# A minibinder against universal stress protein C

Universal stress protein C from Enterobacteriaceae belongs to a family that helps bacteria cope with adverse conditions. The site considered here comprised a β-strand, its adjoining loops and the helices on either side.

Target sequence, possibly one domain of the protein: MSYTHILVAVAVTPESHQLLAKAVSIARPIQAKISLITLASDPELYNQFAAPMMEDLRAVMHEETKNFLEMLGKKADYPIEQTFITYGELSPHIIDVCRKHHVDLVICGNHNHSFFSRASCSAKKCR

Starting minibinder, 63 residues: MTEKEKRDLFVEMLDKLAEEFEEYRKKEGLDSPEYYDTLNVYMLDENGDLEDEKTYELPLPPN

Predicted complex (target, then binder):
Amino acid sequence: MSYTHILVAVAVTPESHQLLAKAVSIARPIQAKISLITLASDPELYNQFAAPMMEDLRAVMHEETKNFLEMLGKKADYPIEQTFITYGELSPHIIDVCRKHHVDLVICGNHNHSFFSRASCSAKKCR
Amino acid sequence: MTEKEKRDLFVEMLDKLAEEFEEYRKKEGLDSPEYYDTLNVYMLDENGDLEDEKTYELPLPPN
């Protein structure tokens, strides 16, 4: 067995079905686990006019993201080990998940390449 | 199996997958850049640090 745990960074878009299908094609022959990570929409983009509704808006966006990931996993025809919904910057969260959950591959599409540099991947005790 | 041997076999599998998809793309006429998706694969060591990376341009299937 070569790799054991693949983290797939997906966007909340229909194109993520194809990305995950490609990841499953990679994972299935080596029996790797697949986990998903996504960046939920940032309600702070609406903060000027939506501040009183910020908590409700975040909850709605979280639930929509959760439902999307559930549907994405159902259509994948492959078990999804775990899902992660994050906010703000995706790269720090990917790094954290990889270290905590022993991810040895990260797969992403067009919009989130270049998560890693050797300098920024250096471990700091504060994580 | 050594970590290098593991990665070499995995990279070979990725390259084969990309070739099969390229053949599909040519057959279906999916050659516009707007129909391409980039598959970025990041290979990590035991500490979660980047060890290698590969990028494949794989067209999205039609709607």

The binder's first strand paired with the target backbone from Asp104 to Cys108, while its first helix lay against target Tyr3, Ile26 and Ile30. All structures and outcomes here were computed, and nothing was measured in a laboratory. Each round altered the best design so far, called the template, and was compared with it. Changes always refer to binder residues.

## The first helix

Round 1 made E3R, reversing the charge of a glutamate that had no steady contact with the target. Predicted binding was weaker. The variant could not be placed reliably, leaving no contacts to explain why.

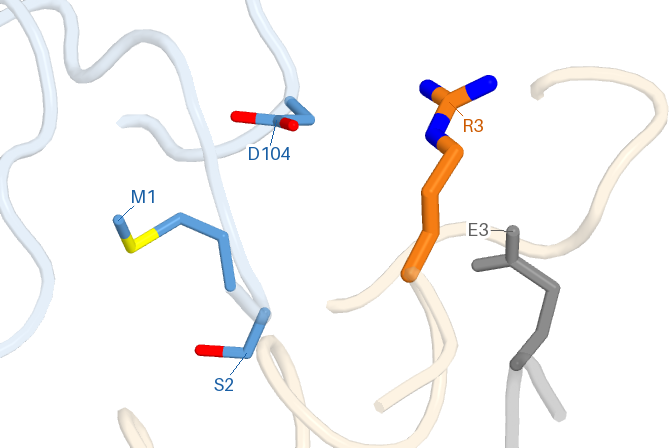
E3R laid onto the template's pose near target Met1, Ser2 and Asp104, with the old side chain gray, the new one orange and target residues blue. The close-ups each come from a single predicted structure, whose polar contacts are dashed; the text follows the consensus of the predictions, so the two can differ.

Round 2 tried F10H, replacing a ring that rested against target Tyr3, Ile26, Ile30 and Leu105. The change was expected to hurt, and the binder's position became uncertain. A polar ring probably suited this largely hydrophobic patch poorly.

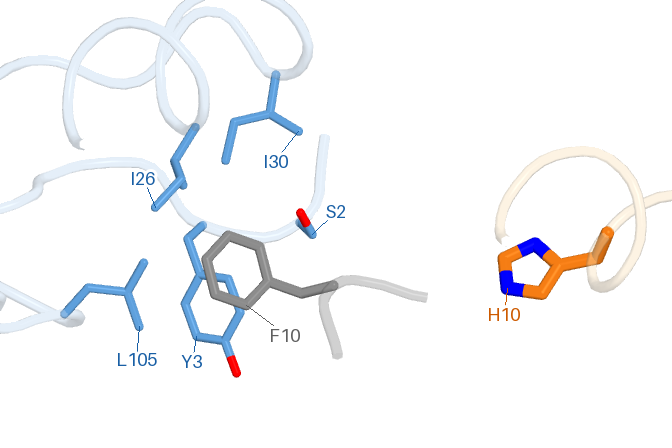
F10H overlaid on the template's pose, among target Tyr3, Ile26, Ile30 and Leu105.

In round 3, L17G removed a side chain that leaned on target Ile26. Predicted binding weakened, with no dependable arrangement of the complex. Glycine offers little packing surface and tends to destabilize helices, and either could have mattered.

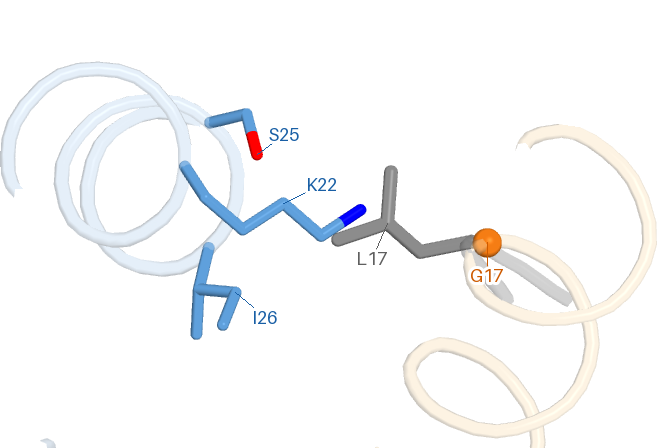
L17G beside target Lys22, Ser25 and Ile26.

Binder Met13 also touched target Ile26, and round 4 shortened it with M13V. This was expected to hurt, so the starting design remained the template. No clear binding mode emerged, but valine's shorter reach and lower helix propensity were plausible causes.

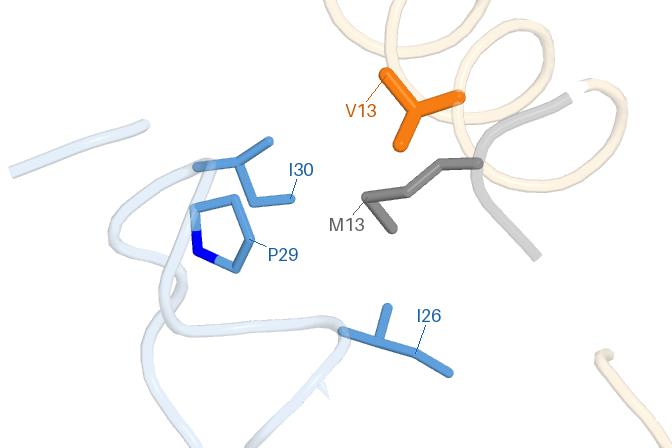
M13V near target Ile26, Pro29 and Ile30.

## The paired strand and the helix beside it

Round 5 combined E3R with L44I. Binder Glu3 had no regular partner, whereas Leu44 lay against target Cys98, Asp104 and Phe116 and shared a backbone hydrogen bond with that aspartate. Predicted binding was stronger, and both changes entered the template.

Binder Arg3 only grazed target Ser2. Ile44 kept the leucine's contacts and added target Val106. Elsewhere, the backbone of binder Leu58 gained a hydrogen bond to target Lys22, and binder Leu50 left target Phe116. Since E3R alone had fared worse, the isoleucine probably mattered, by itself or together with the arginine. Its β-branched shape generally suits a strand.

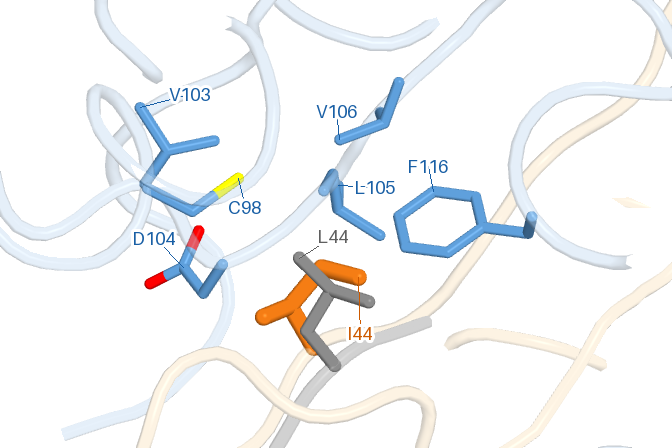
L44I among target Cys98, Asp104, Val106 and Phe116.

Round 6 introduced Y42E. The tyrosine paired its backbone with target Val106, covered target Val106, Cys108 and Phe116, and hydrogen-bonded to the backbone of target His113. Predicted binding was far weaker, and the complex could not be modelled with confidence. Losing the ring and putting a charge against nonpolar groups would both be likely costs.

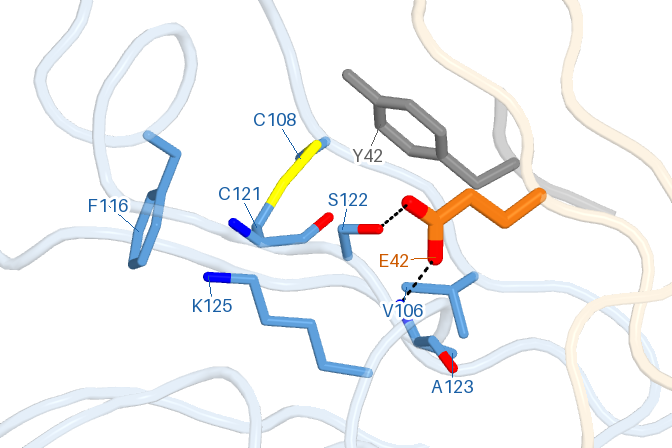
Y42E near target Val106, Cys108 and Phe116.

With F10W, round 7 enlarged the ring that met target Tyr3, Ile26, Ile30 and Leu105. The change was expected to hurt. Tryptophan touched target Ile26 and Pro29 instead. Although binder Arg3 gained contacts, binder Arg7 and Met43 lost target Tyr3, and binder Leu17 lost target Ile26. The larger ring seemed to fit poorly between helix and target.

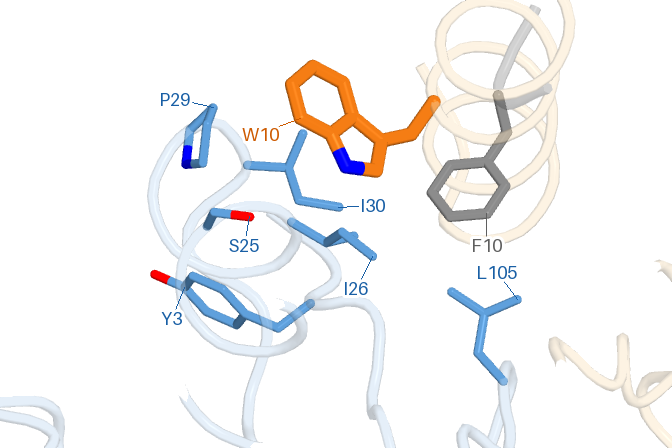
F10W with target Tyr3, Ile26, Pro29, Ile30 and Leu105.

Round 8 made I44H, where isoleucine nestled among target Cys98, Asp104, Val106 and Phe116. Predicted binding was much weaker. There was no trustworthy placement to inspect, but a flat, polar ring was presumably a poor substitute for a compact hydrocarbon in this pocket.

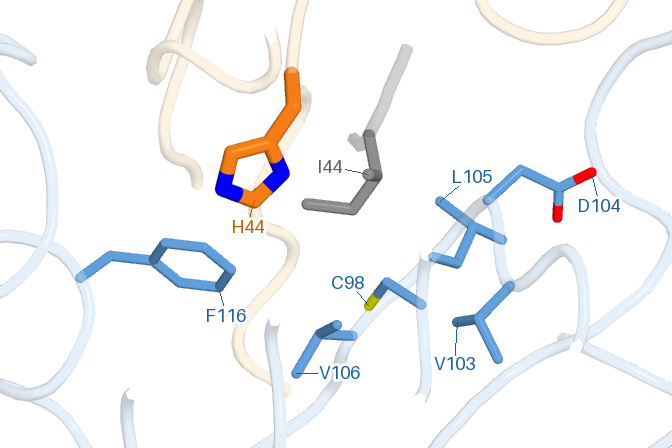
I44H laid onto the template's pose beside target Cys98, Asp104, Val106 and Phe116.

Round 9 paired F10W with N40D. Binder Phe10 occupied the patch around target Ile26 and Leu105. Binder Asn40 paired with target Cys108, hydrogen-bonded through its side chain to the backbone of target Cys108 and Gly109, and touched target Cys108 and His113. Together the changes were expected to hurt badly, and no reliable pose remained. The setback exceeded that of F10W alone, suggesting an added cost from aspartate, which lacks asparagine's hydrogen-bond donor. N40D was not tried separately.

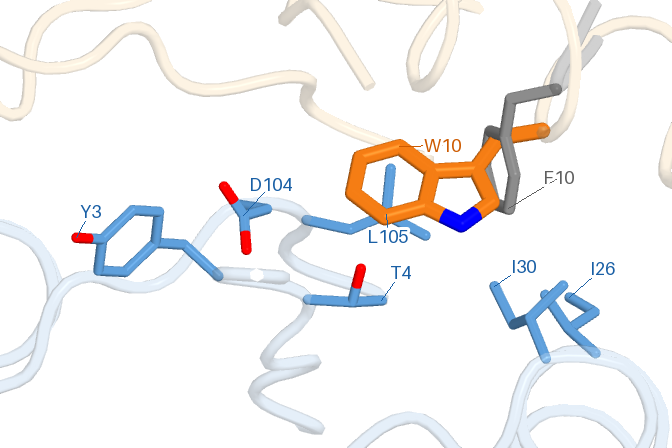
F10W in the double variant, near target Tyr3, Ile26, Ile30 and Leu105.

In round 10, F10A cut the ring facing target Tyr3, Ile26, Ile30 and Leu105 back to a methyl group. This was expected to help, and Ala10 joined the template.

Alanine only brushed target Ile26 and Ile30, and the binder shifted. Its Arg3 now lay against target Ser2 and Tyr3 and hydrogen-bonded to the latter's backbone. In exchange, binder Arg7 lost target Tyr3, binder Leu17 lost target Ile26, and the side chain of binder Asn40 lost its hydrogen bond to target Cys108. A small residue may have let the helix settle in a way that phenylalanine, histidine and tryptophan all obstructed. Even a well-packed side chain can be worth trimming.

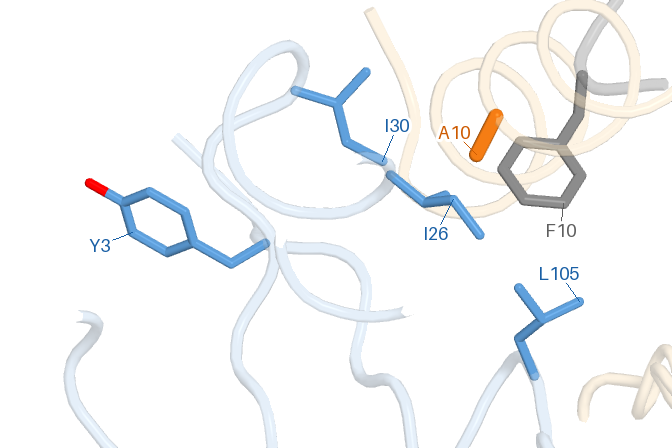
F10A facing target Tyr3, Ile26, Ile30 and Leu105.

## The edges of the interface

Round 11 tried E53F on the binder's second strand, where glutamate had no lasting target contact. Predicted binding came out weaker. Phenylalanine found no partner either, and binder Tyr42 lost its packing against target Cys108. The effect may have been indirect, as the contacts at position 53 did not explain it.

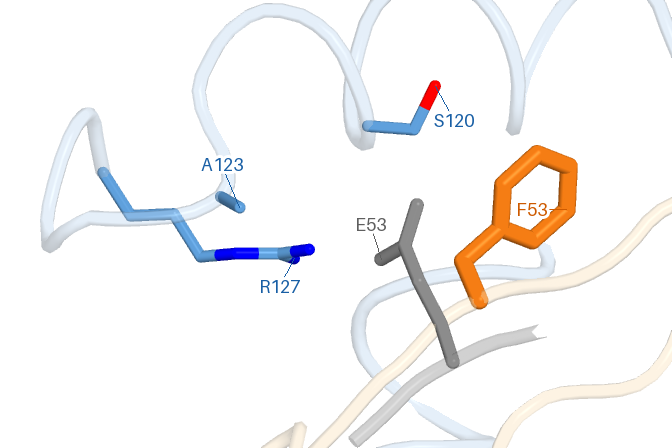
E53F with target Ser120, Ala123 and Arg127.

Round 12 made R3K. By now the arginine touched target Ser2, Tyr3 and Asp104, formed a salt bridge with that aspartate, and hydrogen-bonded to target Tyr3, Thr4 and His102. Predicted binding was essentially unchanged, and the template kept Arg3. Lysine reproduced everything except the bond to the backbone of target Tyr3, so either long, positive side chain appeared adequate in this pose.

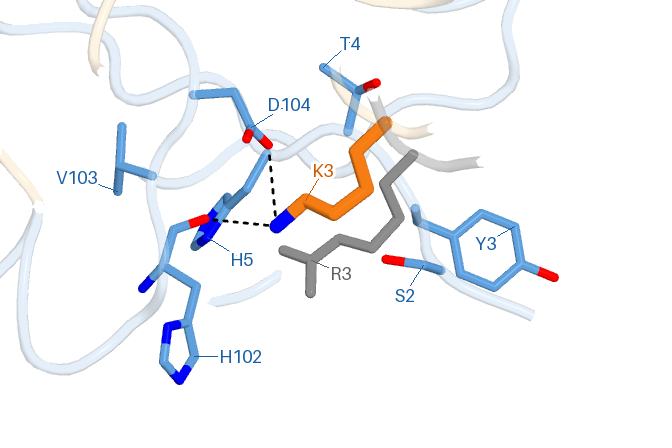
R3K beside target Ser2, Tyr3, Thr4, His102 and Asp104.

In round 13, D37M replaced a first-strand aspartate that formed a salt bridge with target Lys22. Predicted binding strengthened, and Met37 was carried forward. Methionine lay along target Gln18, Leu19 and Lys22. Binder Leu39 also reached target Leu19, while binder Asn40 stopped packing against target Cys108. Covering the leucine and the carbon stems of its polar neighbours was probably worth more than a salt bridge competing with water.

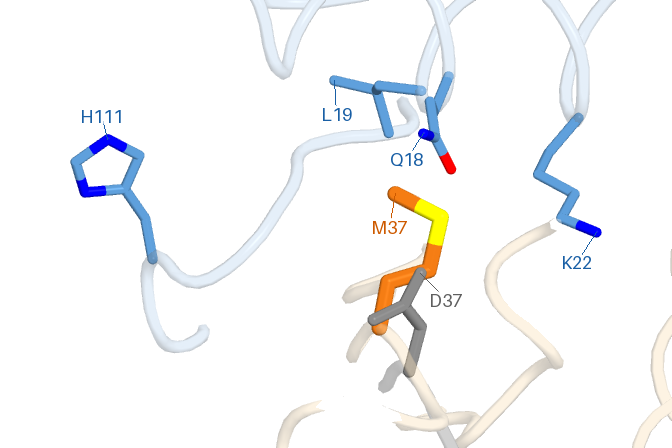
D37M alongside target Gln18, Leu19 and Lys22.

## The two strands and their connecting loop

Round 14 applied I44L, restoring the starting residue where isoleucine met target Cys98, Asp104, Val106 and Phe116. Predicted binding was far weaker. Leucine kept the backbone pairing and most neighbours but touched target Val103 in place of Val106, and binder Met43 gained target Leu105. This single change supported the reading of round 5: the position seemed sensitive to side-chain branching, even at identical size.

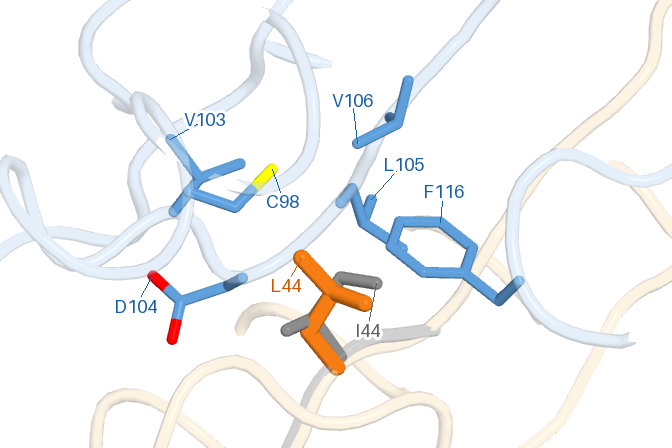
I44L among target Cys98, Val103, Asp104, Val106 and Phe116.

Round 15 combined R3K and Y42I. Binder Arg3 held its network around target Tyr3 and Asp104, while binder Tyr42 covered target Val106, Cys108, Phe115 and Phe116 and bonded to the backbone of target His113. The pair was expected to hurt greatly.

The binder shifted, its Lys3 had no steady partner, and its Ile42 retained only packing and backbone pairing with target Val106. Other contacts rearranged too, with binder Ile44 losing target Val106. Because R3K had been neutral on an earlier template, suspicion fell mainly on Y42I, though it was not isolated. Neither isoleucine nor the earlier glutamate offered tyrosine's broad ring and distant hydroxyl.

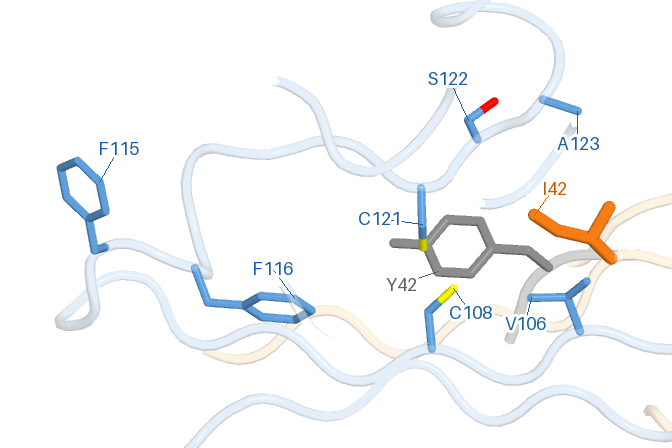
Y42I near target Val106, Cys108, Phe115 and Phe116.

Round 16 made E53Q, neutralizing a glutamate that now just skimmed target Arg127. Predicted binding weakened sharply. Glutamine lightly touched target Ala123, binder Arg7 gained a backbone hydrogen bond to target Thr4, and binder Val41 lost target Leu105. Both replacements at position 53 removed a negative charge near the target's basic C-terminal stretch, so electrostatics may have contributed. These faint contacts did not account for so large an effect.

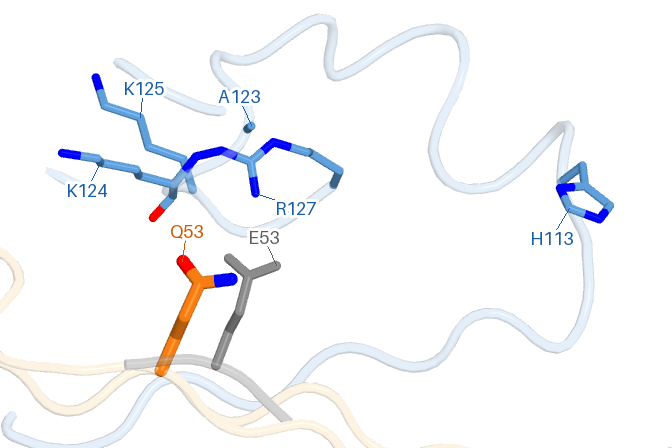
E53Q with target Ala123, Lys124, Lys125 and Arg127.

In round 17, T38N replaced a threonine in only glancing contact with target Cys108, Gly109 and Asn110. The change was expected to hurt severely. Yet asparagine settled against target Asn110, and binder Asn40 regained packing with target Cys108, so the contacts gave no explanation. Threonine's greater preference for strands may have helped hold the binder's backbone in shape.

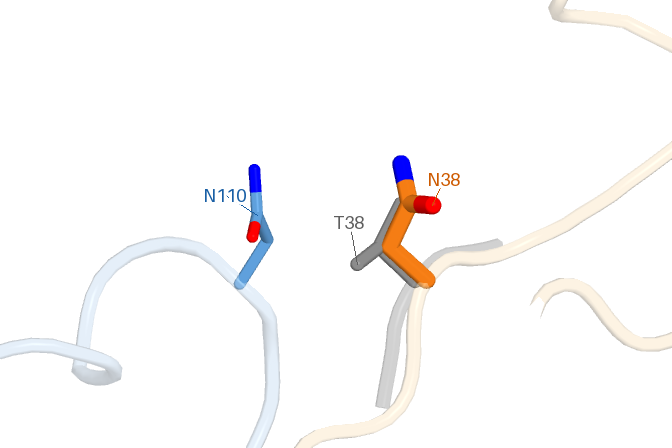
T38N next to target Asn110.

Round 18 tried I44F at the isoleucine bordered by target Cys98, Asp104, Val106 and Phe116. Predicted binding was much weaker, with no convincing placement of the binder. Taken with histidine and leucine, this suggested that the pocket called for a compact, β-branched shape as well as hydrophobicity.

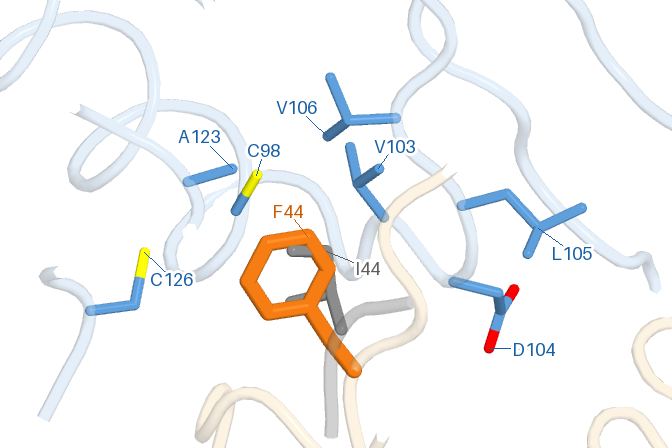
I44F near target Cys98, Val103, Asp104 and Val106.

Round 19 made D49H in the binder's loop, where aspartate formed a salt bridge with target Arg99. Predicted binding stayed about the same, and the template retained Asp49. Histidine made no persistent contact, implying that the salt bridge had contributed little.

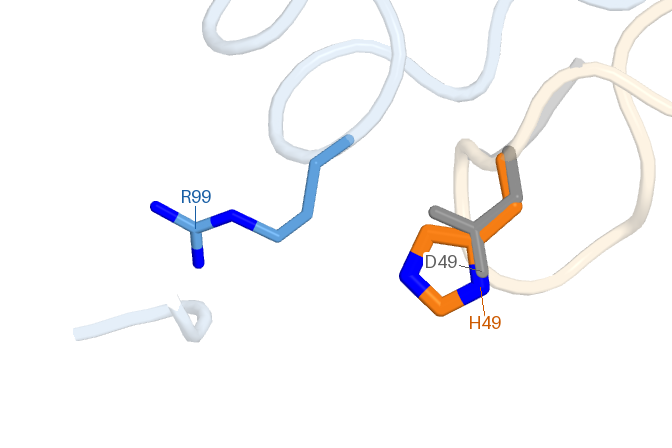
D49H beside target Arg99.

## The whole interface

The best design was the template from round 13, carrying E3R, F10A, D37M and L44I. Its interface was modelled with confidence, and its predicted binding was far stronger than that of the start.

Final sequence: MTRKEKRDLAVEMLDKLAEEFEEYRKKEGLDSPEYYMTLNVYMIDENGDLEDEKTYELPLPPN

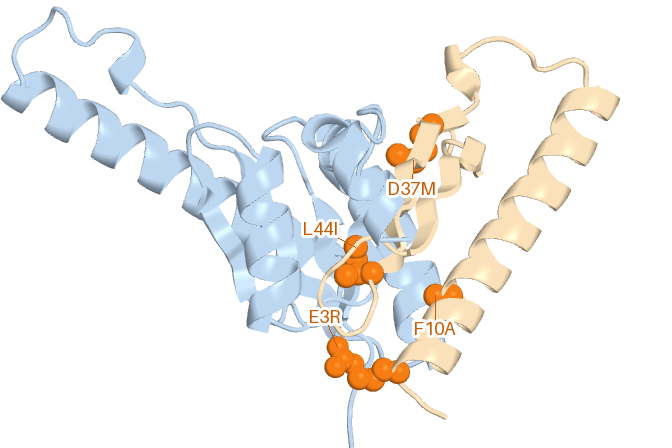
The final complex, with the target pale blue, the binder pale orange and the side chains that differ from the start as orange spheres.

The predictions favored a binder strand paired with the target from Asp104 to Cys108, with binder Tyr42 and Ile44 covering target Val106 and Phe116. On the same binder strand they favored hydrophobic Met37 against target Leu19, threonine at 38 and probably asparagine at 40. In the binder's helix they preferred a small residue at 10, and Met13 and Leu17 over the shorter replacements tried on the starting design. Once the helix had shifted, arginine or lysine at 3 could meet target Asp104. Binder Glu53 was best retained despite its sparse contacts, whereas the salt bridge from binder Asp49 appeared dispensable.

The predictions argued against histidine or tryptophan at 10, leucine or a ring at 44, giving up the tyrosine at 42, and removing the negative charge at 53.